# Reshaping a minibinder against a pterin-binding protein

The binder covers a largely hydrophobic surface of a pterin-binding domain-containing protein from Actinomycetes, where a β-strand lies beside a helix. The strand offers backbone hydrogen bonds, the helix offers nonpolar side chains, and charged residues line the rim.

Target sequence: MIVNDVSGGLADPDMGPTVADTGVKWVLNHSRGSSRDMYSAAVYTDVVSEVREELSMRVDDALDAGVDLSRLVLDPGLGFAKVGEQNWELLRNLNTFVGMGFPVLIGASRKGFLASVLMNGDRRPAADRDPATVAVTVAAARAGVWGVRVHEVAPSVEAIAVVSMLDRRSPQDRSSQSLAVRTLGER

Starting minibinder, 66 residues: MKFKLEDLEAEINFDDPDKVDGFIFFDRENGILTVQPFNEDGSIRSFAIKLSKVAENFEEFLEKLR

Co-folded model of the target and the binder:
Amino acid sequence: MIVNDVSGGLADPDMGPTVADTGVKWVLNHSRGSSRDMYSAAVYTDVVSEVREELSMRVDDALDAGVDLSRLVLDPGLGFAKVGEQNWELLRNLNTFVGMGFPVLIGASRKGFLASVLMNGDRRPAADRDPATVAVTVAAARAGVWGVRVHEVAPSVEAIAVVSMLDRRSPQDRSSQSLAVRTLGER
Amino acid sequence: MKFKLEDLEAEINFDDPDKVDGFIFFDRENGILTVQPFNEDGSIRSFAIKLSKVAENFEEFLEKLR
């Protein structure tokens, strides 16, 4: 079970204590200000280090509320209080967030900053950004990101399957040592 | 204090049953994907599958999404 709090705890002061009581995973998504103000708050000297630091502060707040560190997932918040190149800089530096020692979740699916690299992107519907979304999924997986949120699961899973065939490096990765496939039938 | 799936701020799209919205989690060490599709009723399914099995039988994976 995952609670995806896009405000990182800013919008609901009871979220931290609730997560602590139930023990579900809590995604701390980086943003600044309210959703109405977040683009005016997109002023950074170094977006990667500032987002990292602000996420660290939200981790501290979650700890103060009694949330076990093993329950936390971090999200640098693509498109939330970031504009244009700020999003690409975060994507180029996913290793910085993975290196914080928590699972990292990425949500880039269909977001507006992807349109800047597409022919006539600002005139095309958001679903036309799905090939770009798939490319980000691959980049995130290669960077060691824990998970992604996407509007179409199947194309991203297919791409990851293809990339996994290309990325075989270790004899152990080719062995039969992997865990058995499971389904959600564990009721 | 109550915890509900509708407290998620994720966008959910059910316009096409083959275009399932959700999460994908990567277990690179064990070669496993955990897929969490979103259902129309606001619930979230979860299943794990070997990445090698996805490559061998993608149709079986698609059936799990439905």

At the outset, binder residues G22, I24 and F26 pair backbone to backbone with target V150, V148 and W146. The binder's second helix lays L51, V54, F58, F61 and L65 against the target helix, and binder D21 forms a salt bridge with target R149.

Every structure and outcome here is computed, and none is measured. Each variant is built from the best design so far, the incumbent, and compared with it.

## 1. R28N and K64E

With R28N and K64E, the binder is predicted to rank below the incumbent. Binder R28 hydrogen bonds from a loop to the backbone of target A141, while helical K64 has no stable contact. Asparagine may be too short to keep that bond, but the variant yields no reliable pose in which to check.

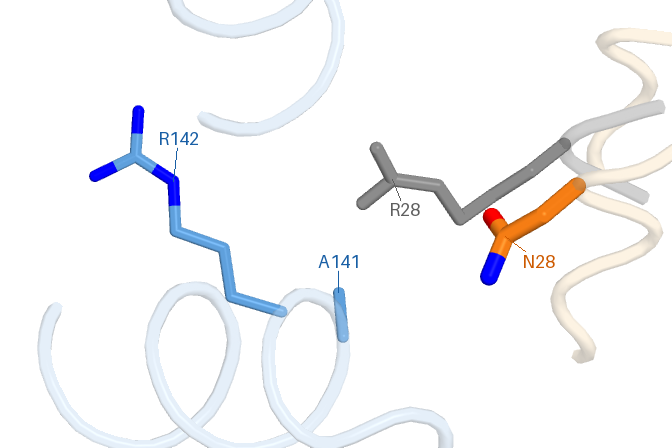
R28N near target A141 and R142, with the old side chain gray, the new one orange and target residues blue. These views use one predicted model apiece and draw its polar contacts as dashes; the discussion ignores those that don't recur across predictions.

## 2. F47H and A48L

Following F47H and A48L, the complex is predicted to be less stable. Both positions lie on the binder's third strand, with no lasting hold on the target, and the variant cannot be placed with confidence. The contacts do not explain the loss.

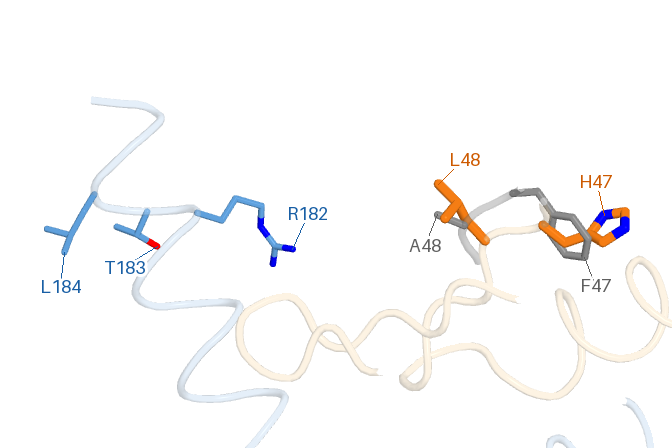
A48L and F47H with target R182, T183 and L184.

## 3. A10F and F61Y

In the A10F and F61Y variant, predicted recognition of the target is poorer. Binder loop position 10 makes no steady contact either way. Binder F61 rests on target A154 and V157, but tyrosine gives up both, and the shifted binder loses backbone bonds to target H151 and V153. A hydroxyl may suit this nonpolar patch poorly, though A10F could also contribute.

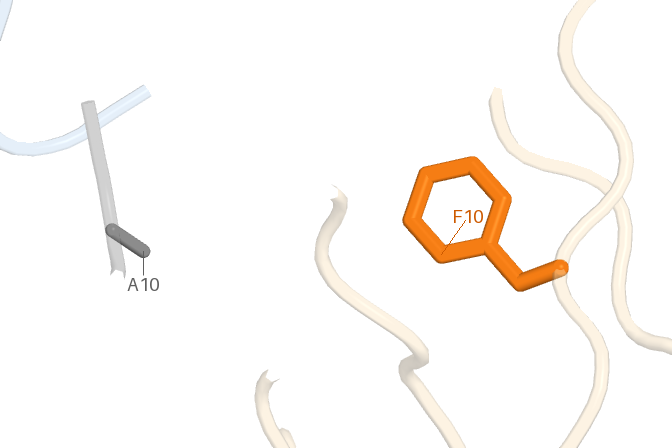
A10F, with the old binder laid onto the new pose and no target residue near enough to draw.

## 4. E9N and V54L

Checked in silico, E9N with V54L looks like a large upgrade. Position 9, in the binder's first helix, has no stable contact before or after. In the second helix, V54 reaches only target V157, whereas leucine also reaches I160 and A161. The pose adjusts, bringing binder V35 onto target V157 and binder L62 onto target A154, at the cost of binder V20's backbone bond and some F26 packing.

The longer side chain plausibly fills space along the target helix, although neither replacement is tested alone. Both pass into the new incumbent.

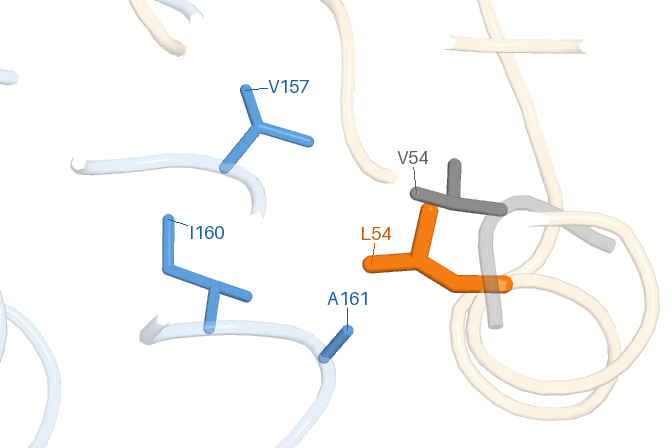
V54L with target V157, I160 and A161.

## 5. F58L and R66Q

F58L with R66Q is predicted to favor complex formation. On the binder's second helix, F58 lies against target V157 and E158, while leucine lies against E158 and A161. Binder L62 gains target V157 and E158 as binder I24 and L54 let go of V157. The smaller residue may let the helices settle together differently, but terminal position 66, without steady contact in either form, cannot be ruled out. This variant becomes the incumbent.

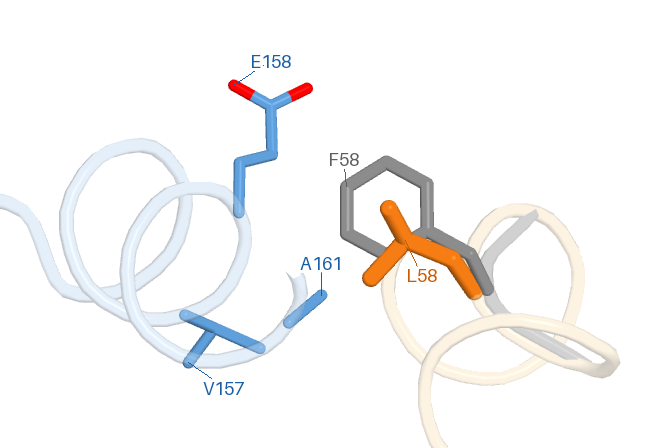
F58L with target V157, E158 and A161.

## 6. A10L and P37L

In the A10L and P37L variant, modelled binding is about as strong as in the incumbent. Binder loop position 10 gains packing on target I2, and position 37 on the second strand goes from grazing target V153 to resting on it. However, the pose moves, breaking the salt bridge from binder D16 to target R110 and parting binder V35 from target V157. Gains and losses may cancel, and the incumbent stays.

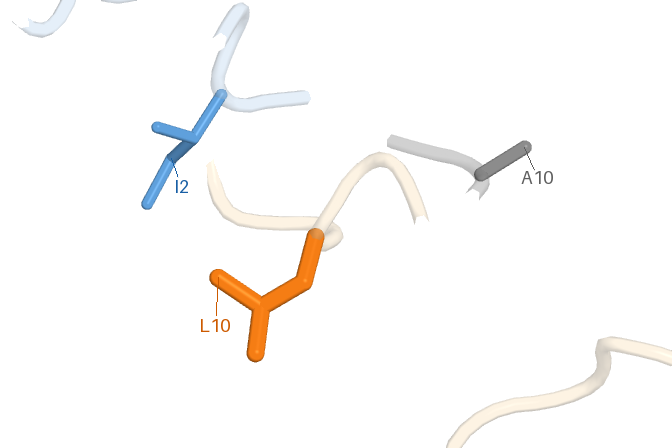
A10L with target I2, the old binder laid onto the new pose.

## 7. A10L and E11V

With A10L and E11V, the binder is expected to rank alongside the incumbent. Neither loop position previously holds the target. Now L10 brushes target M1 and I2, and V11 sits against I2, while the binder shifts and again loses its D16 salt bridge. Extra nonpolar contact here seems to bring no net benefit, and neither replacement is kept.

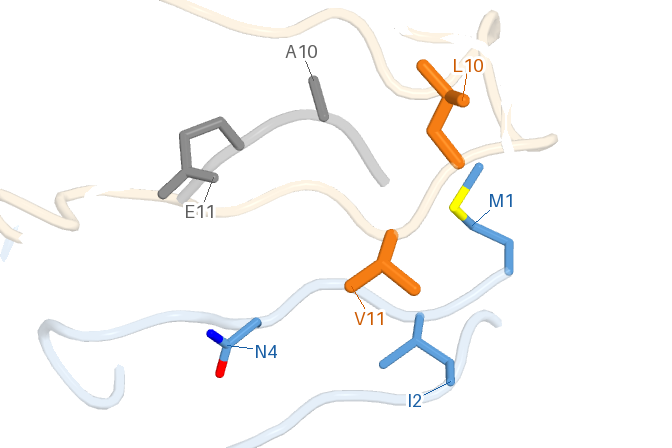
E11V and A10L with target M1, I2 and N4, the old binder laid onto the new pose.

## 8. N13W and V35I

Following N13W and V35I, the modelled complex is less stable. Tryptophan gives binder loop position 13 only glancing new contact with target N4 and R149. On the second strand, isoleucine meets target V153 and V157 just as valine does. The pose shifts, and binder L8 gains target D14 and T18, so the contacts offer no clear reason for the decline.

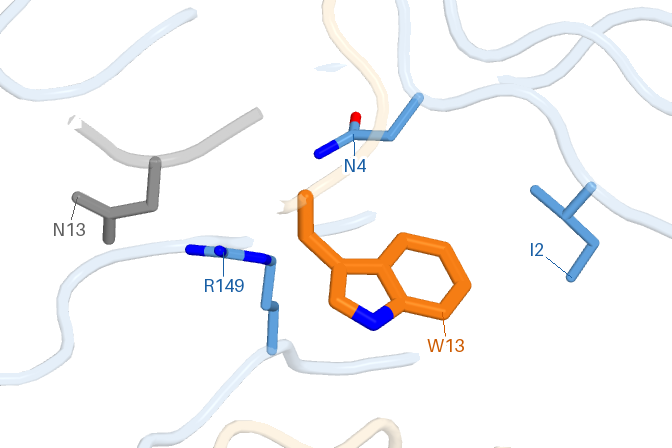
N13W with target I2, N4 and R149, the old binder laid onto the new pose.

## 9. K19E and I24L

In the K19E and I24L variant, predicted recognition is essentially unchanged. Reversing the charge at binder loop position 19 trades a salt bridge with target E152 for a backbone hydrogen bond to H151. Binder L24 keeps the strand pairing but touches target V157 in place of I160. In the shifted pose, binder F26 gains target V148, while binder D16, F25 and R28 lose contacts. The pair is tolerated but not carried forward.

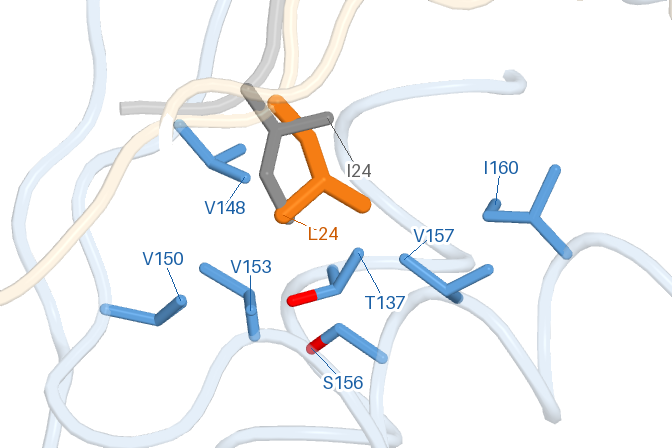
I24L among target residues including V148, V153, S156, V157 and I160.

## 10. F61E and L62F

F61E with L62F is predicted to strongly disfavor complex formation. In the incumbent's second helix, F61 covers target V157, and L62 covers target A154, V157 and E158. Neither new residue holds a contact, and the displaced binder loses its salt bridges to target R110 and R149. Burying glutamate against valine is costly, and phenylalanine may not fit where leucine does, so either could be responsible.

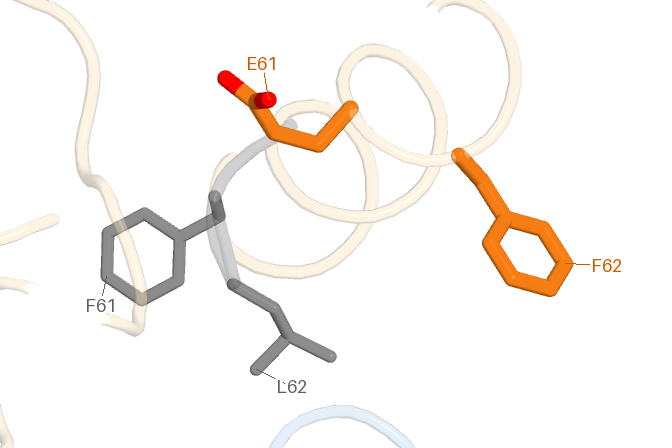
L62F and F61E, with the old binder laid onto the new pose and no target residue near enough to draw.

## 11. F25L and L65I

In the F25L and L65I variant, computed binding is about as strong as the incumbent's. Leucine at binder strand position 25 keeps target W146 but loses I2, which binder F23 picks up as the pose shifts. Helical L65 only skims target V153 and V157, and isoleucine skims V153 alone. Neighboring residues appear to compensate, and the incumbent stands.

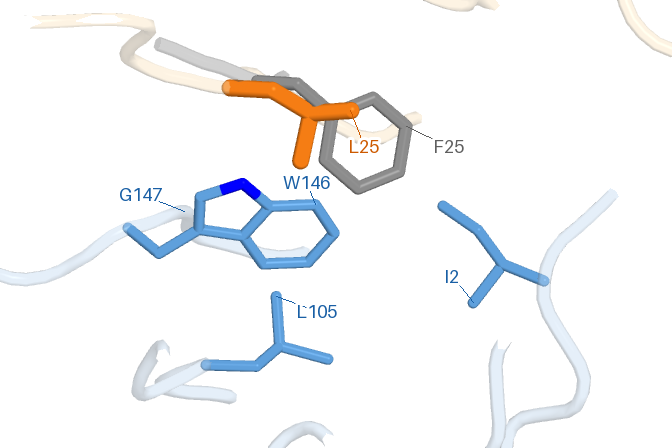
F25L with target I2, L105, W146 and G147.

## 12. F61M and L62E

With F61M and L62E, the binder is predicted to rank far below the incumbent. The original helix residues together cover target A154, V157 and E158, and no trustworthy pose emerges without them. Glutamate would put a negative charge on a nonpolar patch beside acidic E158. That is a plausible cause, though it cannot be separated from the loss of the aromatic ring.

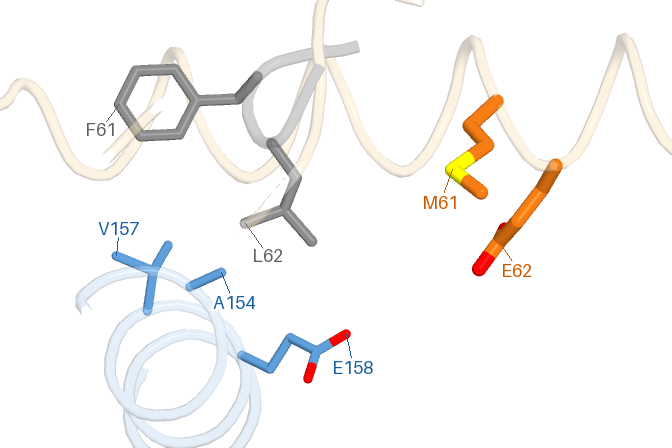
L62E and F61M with target A154, V157 and E158, the variant laid onto the earlier design's pose.

## 13. I24L and V35I

Following I24L and V35I, the complex is expected to be less stable. On the binder's strands, L24 again swaps target I160 for V157, and I35 retains target V153 and V157. The pose shifts, costing binder D16 its salt bridge, R28 its bond to target G144 and L33 its packing on target I160.

Both variants carrying V35I decline, whereas I24L is tolerated alongside K19E. This hints that position 35 has little room for an extra carbon, without proving it.

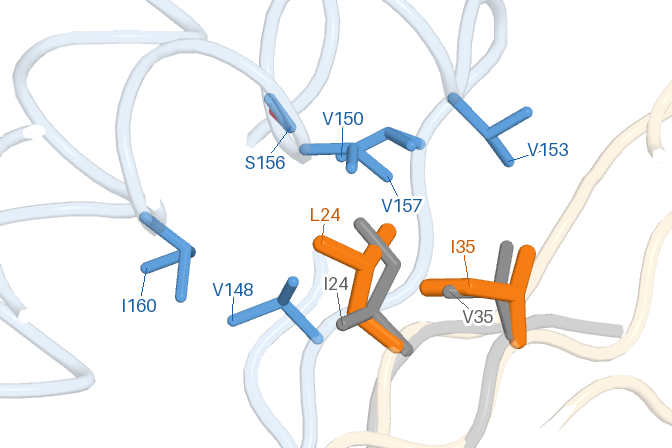
I24L and V35I with target V148, V150, V153, S156, V157 and I160.

## 14. D15S and L54F

In the D15S and L54F variant, predicted recognition is far poorer. Binder loop residue D15 lightly touches a basic target patch including R110, K111 and R129, while serine only brushes H151. Helical F54 keeps target I160 and A161 and adds S164. Yet the binder moves, losing its E56 salt bridge to target R168, its L58 packing on target E158 and its R28 bond to target G144. The ring may wedge the helices out of position, or the lost negative charge may matter.

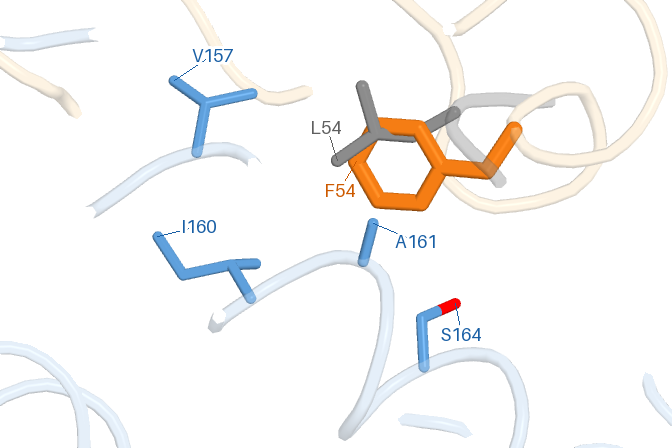
L54F with target V157, I160, A161 and S164.

## 15. G22S and F26A

Checked in silico, G22S with F26A looks like a downgrade. Both binder strand positions keep their backbone bonds, to target V150 and W146 respectively. Alanine, however, loses the ring's packing on target A141 and I160. As the pose shifts, binder I24 leaves target I160, and binder V35 leaves target V153 and V157. Strand pairing apparently cannot make up for lost packing, although G22S may share the blame.

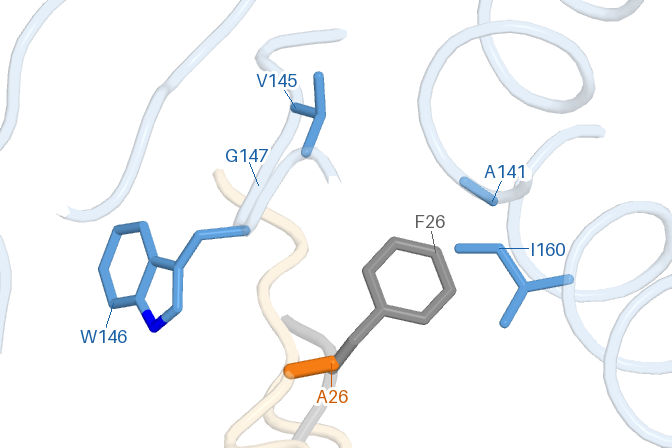
F26A with target A141, V145, W146, G147 and I160.

## The resulting design

The best design is variant 5, which carries E9N, V54L, F58L and R66Q and is predicted to bind far better than the starting design.

Final sequence: MKFKLEDLNAEINFDDPDKVDGFIFFDRENGILTVQPFNEDGSIRSFAIKLSKLAENLEEFLEKLQ

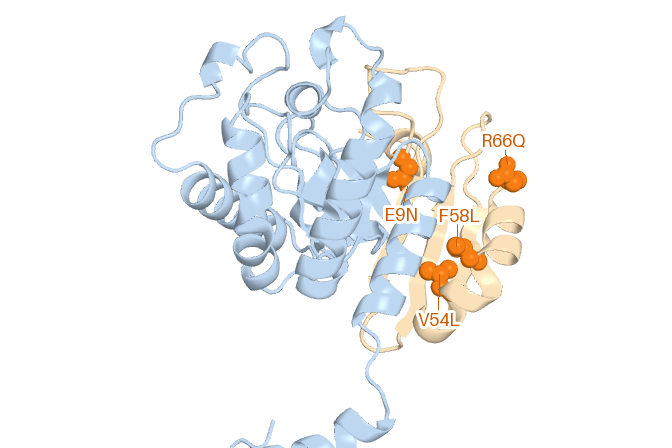
The whole final complex, with the target pale blue, the binder pale orange and side chains that differ from the start as orange spheres.

## What this target wants

The predictions favor a binder strand that pairs with target V150, V148 and W146 through positions 22, 24 and 26 and carries substantial nonpolar side chains. Binder F23 covers target L105 and R149, and binder F26 spans target A141 and I160. Leucine can be tolerated at binder position 24 or 25, while valine appears preferable at 35.

Along the target helix, they favor leucine at binder positions 54, 58 and 62 and phenylalanine at 61. Around this core, the best model has salt bridges from binder D16, K19, D21 and E56 to target R110, E152, R149 and R168 respectively, with binder R28 bonding to the target backbone.

Because replacements come in pairs, the warnings for single positions are inferences. The predictions argue most strongly against glutamate at binder position 61 or 62 and a bulky ring at 54 or 62, and also against cutting F26 down to alanine or shortening R28. Added nonpolar contact from positions 10 and 11 brings no predicted gain.